Substitutions in an antibody Fv modelled against a molybdopterin synthase sulfur carrier subunit

The surface covered by the antibody was a patch of hydrophobic side chains on the strands of the target, bordered by a loop carrying a histidine, an exposed stretch of backbone and acidic residues. The target was the molybdopterin synthase sulfur carrier subunit of an unclassified Salinivibrio. All structures and binding outcomes described here came from computation, and none was measured.

Target sequence: MIEIRFFGLLRERIGESVISLEVPTPLPVSELIKHLIEQNTAFLWLNDLDVISAVNHTIVESDFSINKNDEVAFFPPVTGG

Starting Fv: VH: QVQLVQSGAEVKKPGSSVKVSCKASGGKGEVLAFSWVRQAPGQGLEWMGWIFAKYGKLNYAQKFQGRVIITADESSNTAYMELNSLKSEDTAVYYCAKARVTYDEYDEDEFRFTLDIWGQGTMVTVSS VL: DIVLTQTPLSLPVSLGDQASISCRSSQSLLDSGGDTNLHWYLQKPGQSPKLLIYKVSNRASGVPDRFSGSGSGTDFTLKISRVEAEDLGVYFCSQVGEGNRFTFGAGTKLELK

Backbone model:
């Protein structure tokens, strides 16, 4: 069981702030994103917006491995500069 | 586990510049920020600046603004610190450290750095 | 910049003693999110600093439970319940503030009597 949170613009676009998902673990963040998109095309925003990923409050790359009961978070990219 | 290996010791003359490298290896999946901290002989720790290259961000300590240049090469996971216009009081061990980068759900637009792994240090001696 | 004041600067001990090190900040370290980014490092002779305690009271990986941190606001304490030879060295407190700007205490040297 993995808890997934969406922040900022992603929360608005996807229409959810928190979901829970049962998937086989361990899996990388990139595979979680693929799984989400396969279930609902609303999650295409996770690819379209070059998002920032976190696992258990730590910012991670997309190849980071998610374990059972982990919390995953997605943020829109930081713009500006 | 991330490991940080720094370039070797250097002896420099006043007025010159030094560039120290810090290569990260190991550690899968963490997004890295690099911080530079120096320690003069028998003294405490003094923060110089950090770089978060993935997002094009950096910050310098006011004391070093204008003399320090911190850069990174993401393809080689290497950070660099260049200190210009060297003086004898710049004699120190220069450490790079990696930051664990976290978020706070109550302040979702500000990431937090914790320096969790440090390199072995690079002795820079400035003498005539 | 936020100033961290450590006391004592030198702490002579015998092995097996309890040791206590204080770090006091010039202003509250409680941020708007309710976190306190006050950290402790140990630098053993001839070595780099190593993270010991983060966010006041959390032990870093591999740190024995004889180390504990406490405090809030401006006053913080690191305790060692029974000093061992491997604990000797210089202890630094550190804070991380706005813009991820770091400051460090001057250090406390834990040494044998």
């Amino acid at each position: 069981m993995i808890e997934i949170r969406f922040f900022g613009l992603l929360r608005e676009r996807i229409g959810e702030s928190v979901i829970s998902l049962e998937v086989p673990t361990p899996l990388p963040v990139s595979e979680l994103i693929k799984h989400l998109i396969e279930q609902n095309t609303a999650f295409l925003w996770l690819n379209d917006l070059d998002v920032i990923s976190a696992v258990n409050h730590t910012i991670v790359e997309s190849d980071f491995s998610i374990n059972k009961n982990d919390e995953v978070a997605f943020f829109p990219p930081v713009t500006g500069g | 586990q991330v490991q940080l290996v720094q370039s070797g010791a250097e002896v420099k003359k006043p007025g010159s510049s030094v560039k120290v490298s810090c290569k990260a290896s190991g550690g899968k999946g963490e997004v890295l920020a690099f911080s530079w901290v120096r320690q003069a002989p028998g003294q405490g720790l003094e923060w110089m600046g950090w770089i978060f290259a993935k997002y094009g961000k950096l910050n310098y300590a006011q004391k070093f603004q204008g003399r320090v240049i911190i850069t990174a090469d993401e393809s080689s996971n290497t950070a660099y610190m260049e200190l210009n216009s060297l003086k004898s009081e710049d004699t120190a061990v220069y450490y790079c450290a990696k930051a664990r980068v976290t978020y706070d759900e109550y302040d979702e637009d500000e990431f937090r750095f914790t320096l969790d792994i440090w390199g072995q240090g690079t002795m820079v001696t400035v003498s005539s | 910049d936020i100033v961290l004041t450590q006391t004592p600067l030198s702490l002579p001990v015998s092995l097996g003693d309890q040791a206590s090190i204080s770090c006091r900040s010039s202003q509250s370290l409680l941020d708007s999110g309710g976190d306190t980014n006050l950290h402790w490092y140990l630098q053993k002779p001839g070595q780099s600093p190593k993270l010991l305690i983060y966010k006041v009271s959390n032990r870093a990986s591999g740190v024995p439970d004889r180390f504990s941190g406490s405090g809030s606001g401006t006053d913080f304490t690191l305790k060692i319940s029974r000093v061992e030879a491997e604990d000797l060295g210089v202890y630094f407190c550190s804070q991380v503030g706005e813009g991820n700007r770091f400051t460090f205490g001057a250090g406390t040297k834990l040494e044998l009597k």

Antibody residues carry the prefix H: (heavy chain) or L: (light chain), target residues carry none, and numbering is sequential along each chain. The starting design made its contacts through the heavy chain. CDR-H3 reached across Phe7, Ala54, Ala73 and Phe75 and ran alongside His57 and Ile59, while CDR-H1 and CDR-H2 met Glu61 and its surroundings.

The first mutant combined H:Thr102Asn and H:Phe111Lys in CDR-H3, where the threonine had rested against His57 and the phenylalanine against Ile52 and Ile59. Its predicted affinity trailed that of the starting design by a wide margin. The complex could not be modelled with confidence, so no new contacts could be assigned. A charged lysine is a poor partner for isoleucines, but the effects of the two substitutions could not be separated.

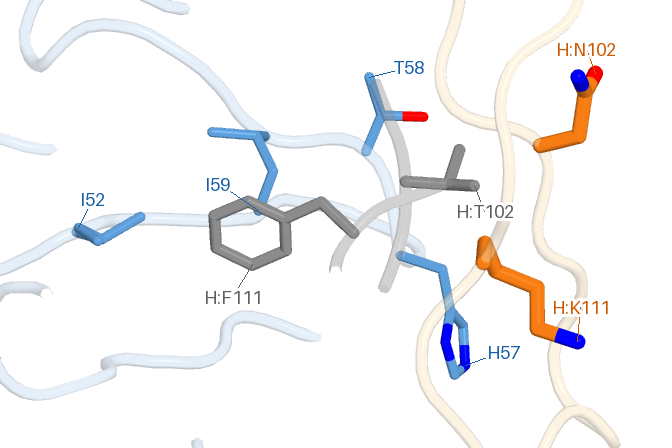
H:Phe111Lys and H:Thr102Asn near Ile52, His57, Thr58 and Ile59, with the mutant laid onto the earlier pose, old side chains in gray, new ones in orange and target residues in blue. Dashes in these pictures mark polar contacts in a single prediction; the text counts only contacts that most of the models share.

H:Phe52Leu in CDR-H2 was next paired with H:Glu108Pro in CDR-H3. H:Phe52 had no persistent contact with the target, whereas H:Glu108 lay against Phe7, hydrogen-bonded to the Gly8 backbone and formed a salt bridge with Arg11. Predicted binding went up, and this became the best design so far. H:Leu52 likewise made no lasting contact, and H:Pro108 gave up the polar interactions to sit against Phe7 and Phe75. Elsewhere, H:Glu30 met Thr58 and H:Tyr103 gained a further hydrogen bond to His57. Proline suits aromatic neighbours and may have stiffened the loop, although a contribution from the leucine could not be excluded.

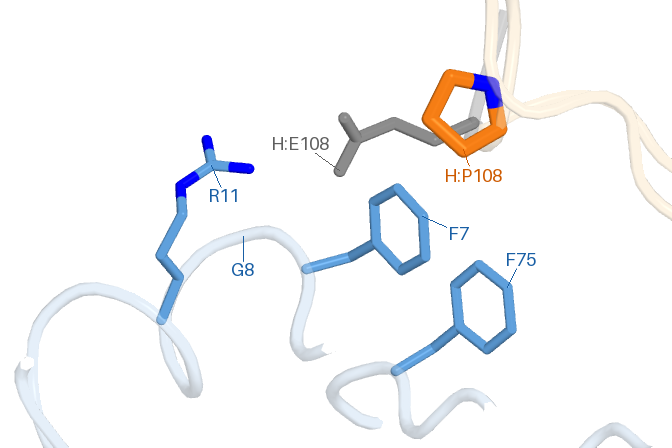
H:Glu108Pro with Phe7, Gly8, Arg11 and Phe75.

H:Tyr103Lys replaced a CDR-H3 residue that touched Phe7, Ala54, His57, Ile59, Ala73 and Phe75, and hydrogen-bonded to His57 and Glu71. When modelled, it appeared to impair binding and was not kept. The antibody shifted, and the lysine retained contact only with Phe75. A slender, charged side chain probably could not fill the largely nonpolar space that the ring had occupied.

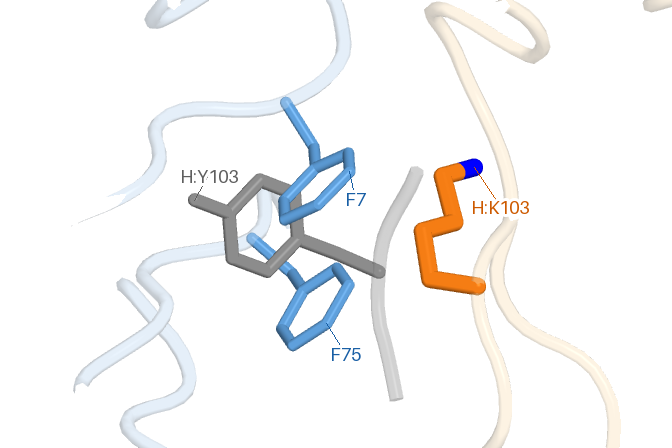
H:Tyr103Lys with Phe7 and Phe75, the earlier antibody laid onto the new pose.

In CDR-H1, H:Gly29Glu altered a residue whose backbone was hydrogen-bonded to that of Glu61. The predicted effect on affinity was detrimental, and the glycine was retained. In the displaced complex, the glutamate only grazed Phe64 and the bond to Glu61 was gone. H:Val31 lost its hold on Ile59, and H:Glu30 moved from Thr58 to Glu61. The loop may have needed glycine's flexibility, and added negative charge near Glu61 and Asp63 was probably unfavourable.

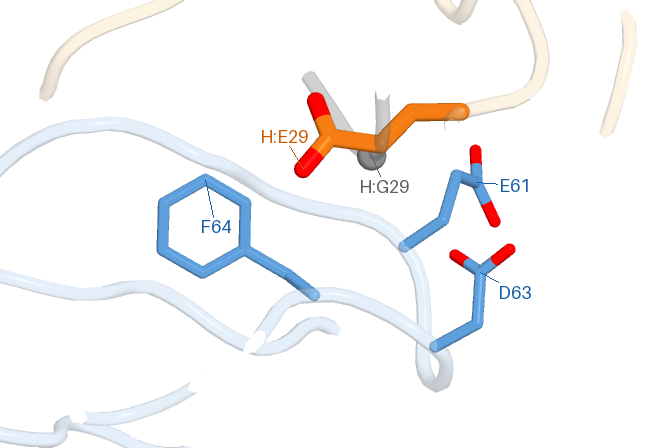
H:Gly29Glu with Glu61, Asp63 and Phe64.

H:Glu105Gln removed the charge from a CDR-H3 residue that only brushed Phe7 and His57. The computed affinity roughly equalled that of the best design so far, which remained in place. The glutamine settled against His57, and H:Lys57 gained a contact with Gly81. Charge at this peripheral position seemed to matter little.

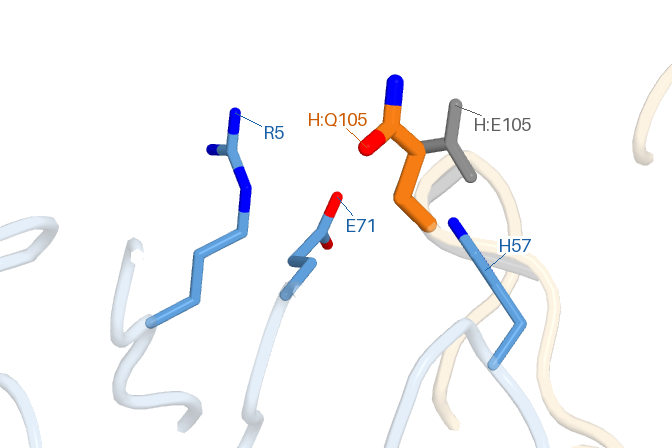
H:Glu105Gln with Arg5, His57 and Glu71.

H:Tyr103Asp returned to the tyrosine that lay among Phe7, Ala54, Ala73 and Phe75 and bonded to His57 and Glu71. Predicted binding fell steeply, and the mutant was discarded. The aspartate kept only a backbone hydrogen bond to His57. As the antibody moved, H:Val101 lost its backbone bond with Ile59 and H:Thr102 left His57. Like the lysine, aspartate put a charge in place of a broad ring, and its shortness and the nearby Glu71 probably made the mismatch greater.

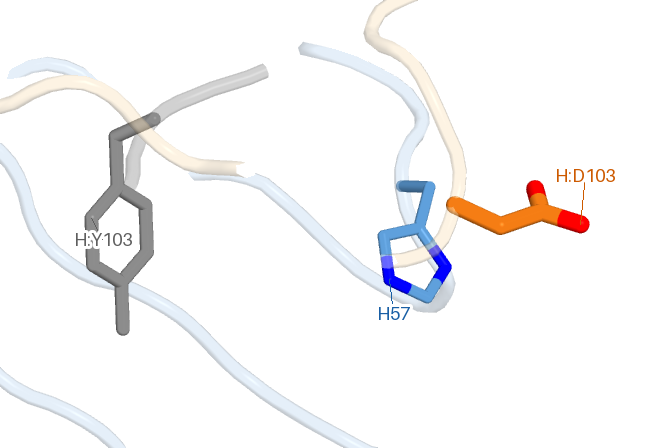
H:Tyr103Asp with His57, the earlier antibody laid onto the new pose.

H:Val101Asn and H:Glu105Tyr were introduced together. The valine had both leaned on Ile59 and paired with its backbone, while the glutamate had only light contact with Phe7 and His57. In the model, the pair appeared to impair binding severely and was dropped. H:Asn101 preserved the backbone bond but not the packing, and H:Tyr105 lay against His57 and hydrogen-bonded to it. H:Thr102 lost His57, and H:Tyr103 lost Ile59. Either poorer nonpolar cover of Ile59 or crowding at His57 could have been responsible.

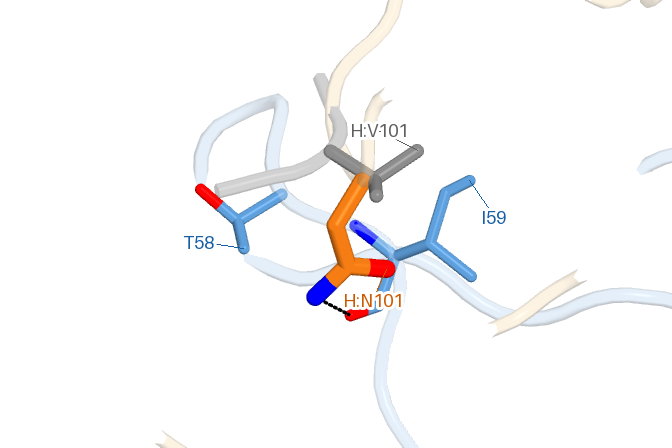
H:Val101Asn with Thr58 and Ile59.

H:Phe111Trp enlarged the aromatic residue resting on Ile52 and Ile59. The predicted effect on affinity was beneficial, and the mutant became the best design so far. The tryptophan touched the same isoleucines, so the gain was not explained by new partners. Its broader ring plausibly covered them more completely.

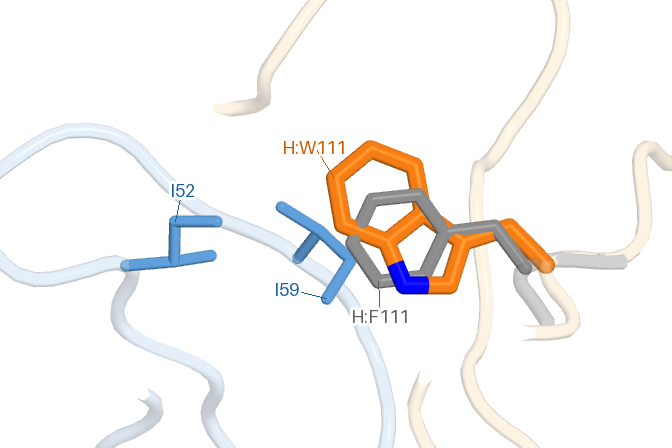
H:Phe111Trp with Ile52 and Ile59.

On this background, H:Val31Phe changed a CDR-H1 residue that contacted Ile59, Val60 and Glu61 and made a backbone hydrogen bond with Ile59. The predicted affinity exceeded that of the best design so far, and the substitution was carried forward. The phenylalanine lay on Ile59 and Val60 without the backbone bond. H:Gly29 gained a hydrogen bond to Asp63 and H:Lys57 reached Gly81, while H:Lys54 no longer packed against Glu61 and H:Tyr103 lost its contacts with Ile59 and Glu71. A larger nonpolar surface, together with the resettling of CDR-H1, apparently outweighed these losses.

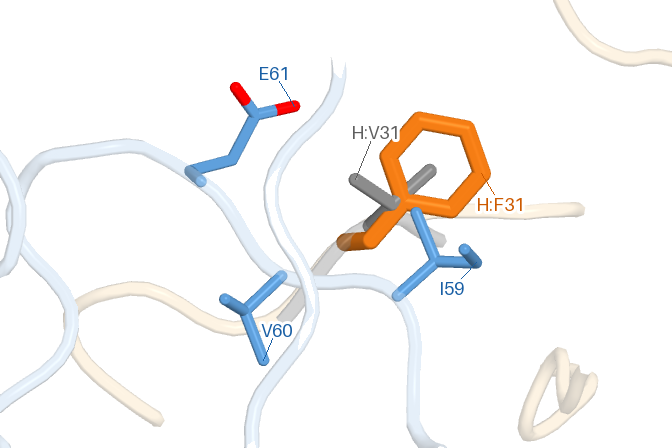
H:Val31Phe with Ile59, Val60 and Glu61.

H:Lys57Leu replaced a CDR-H2 lysine that touched the terminal Gly81 and hydrogen-bonded to its backbone. Predicted binding stayed about where it was, and the lysine was kept. The leucine merely skimmed Val78, suggesting that the bond to the probably mobile tail of the target was worth little.

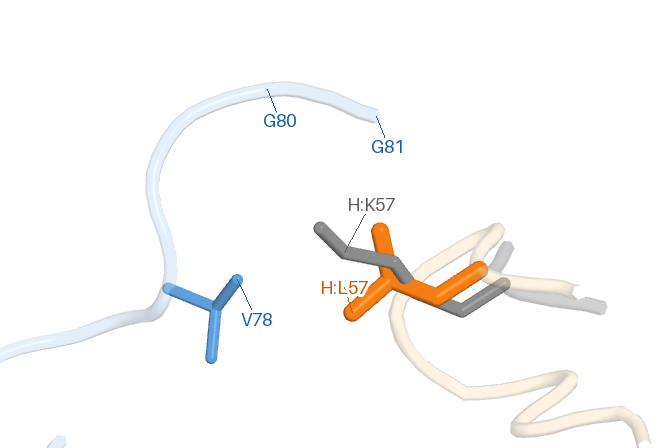
H:Lys57Leu with Val78, Gly80 and Gly81.

H:Thr102Leu changed the CDR-H3 threonine that rested against His57. When modelled, it appeared to weaken binding greatly and was set aside. The leucine contacted Thr58 instead, and H:Lys57 lost its packing on Gly81. Together with the earlier asparagine-containing mutant, this suggested that the compact, beta-branched threonine helped hold this stretch of loop against the target.

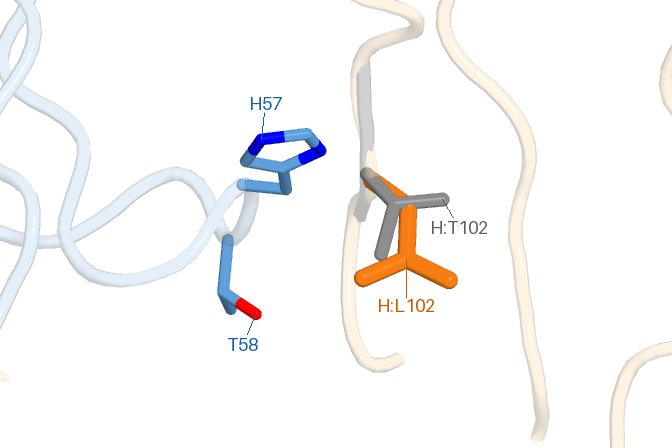
H:Thr102Leu with His57 and Thr58.

H:Lys57Arg conserved the positive charge of the residue bonded to Gly81. Essentially no effect on affinity was predicted, and the design was left unchanged. The arginine made only glancing contacts with Val78, Gly80 and Gly81, again implying that the hydrogen bond was dispensable.

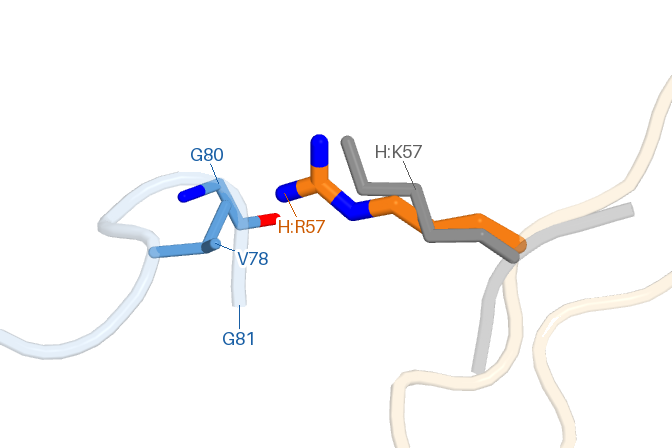
H:Lys57Arg with Val78, Gly80 and Gly81.

H:Lys57Ile placed a branched, nonpolar side chain at the same contact with Gly81. Its computed affinity was about equal to that of the best design so far, and it was not adopted. The isoleucine packed against Val78 and Gly81, while H:Glu74 came near the similarly charged Glu61. That repulsion might have offset a small gain, but general tolerance at position H:57 was the simpler reading of these mutants.

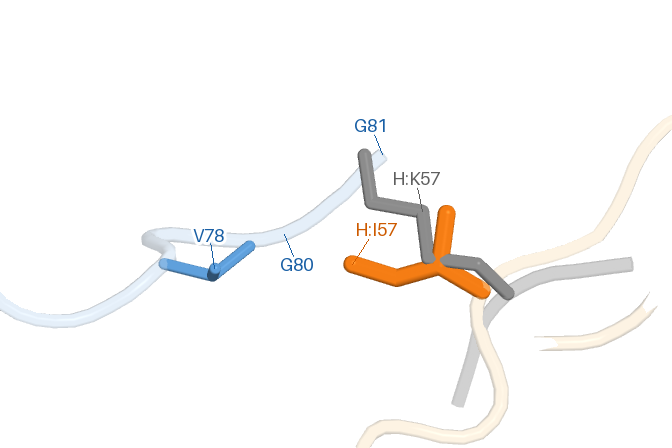
H:Lys57Ile with Val78, Gly80 and Gly81.

H:Phe31Val and H:Trp111Leu together reduced the side chains covering Ile59 and Val60, and Ile52 and Ile59, respectively. Predicted binding dropped sharply, so both aromatic residues were retained. The valine recovered its earlier contacts, including the backbone bond with Ile59, but H:Lys28 and H:Gly29 lost Asp63. The leucine reached Ile59 but not Ile52. Valine had already proved less favourable at H:31, and the uncovering of Ile52 probably added to the loss.

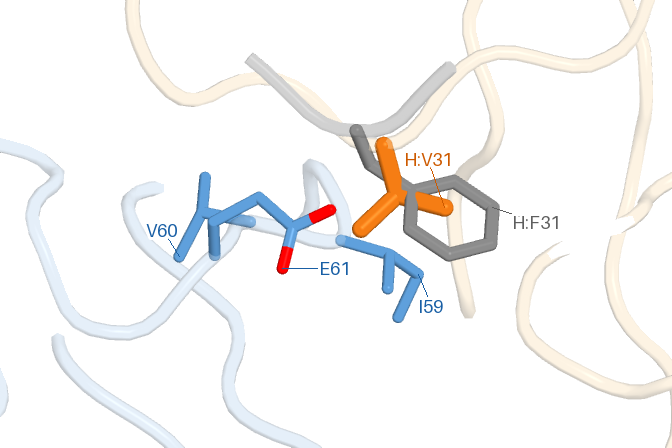
H:Phe31Val with Ile59, Val60 and Glu61.

H:Lys28Arg exchanged the CDR-H1 lysine lying against Asp63 for another basic residue. In the model, it appeared to leave binding largely unaffected and was not carried forward. The arginine lightly touched Asp63 and Phe64, and H:Tyr103 regained its hydrogen bond to Glu71. Either basic side chain seemed adequate at this acidic edge.

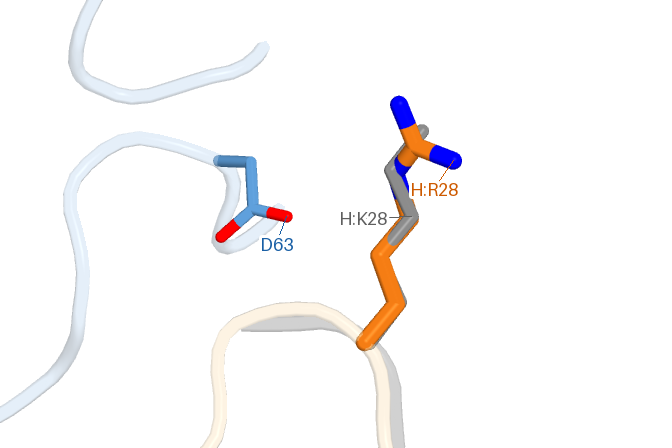
H:Lys28Arg with Asp63.

The best design overall therefore carried H:Val31Phe, H:Phe52Leu, H:Glu108Pro and H:Phe111Trp. Its interface was modelled with confidence, and its predicted binding was far better than that of the starting Fv.

Final Fv: VH: QVQLVQSGAEVKKPGSSVKVSCKASGGKGEFLAFSWVRQAPGQGLEWMGWILAKYGKLNYAQKFQGRVIITADESSNTAYMELNSLKSEDTAVYYCAKARVTYDEYDPDEWRFTLDIWGQGTMVTVSS VL: DIVLTQTPLSLPVSLGDQASISCRSSQSLLDSGGDTNLHWYLQKPGQSPKLLIYKVSNRASGVPDRFSGSGSGTDFTLKISRVEAEDLGVYFCSQVGEGNRFTFGAGTKLELK

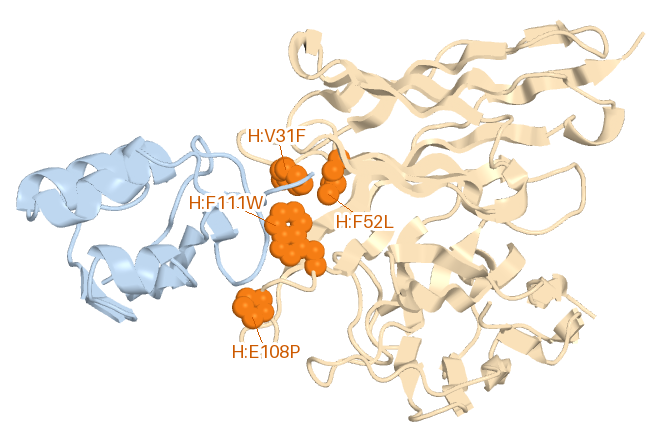
The whole final complex, with the target in pale blue, the antibody in pale orange and the side chains that differ from the start as orange spheres.

Taken together, the predictions favoured broad nonpolar cover of this target, supported by backbone hydrogen bonds to His57, Ile59 and Glu61. They favoured tyrosine at H:103 over the patch formed by Phe7, Ala54, Ala73 and Phe75, tryptophan at H:111 over Ile52 and Ile59, and phenylalanine at H:31 over Ile59 and Val60. Threonine at H:102 was preferred beside His57, and glycine at H:29 beside Glu61 and Asp63, with H:Lys54 supplying a salt bridge to Glu61. Proline at H:108 and valine at H:101 also appeared suitable, although each was tested only alongside another substitution. Position H:57 tolerated varied chemistry, and H:28 and H:105 accepted conservative changes. The predictions argued against charged residues on the hydrophobic patch, an acidic side chain at H:29, a bulkier residue at H:102, and shrinking the aromatic side chains around Ile59.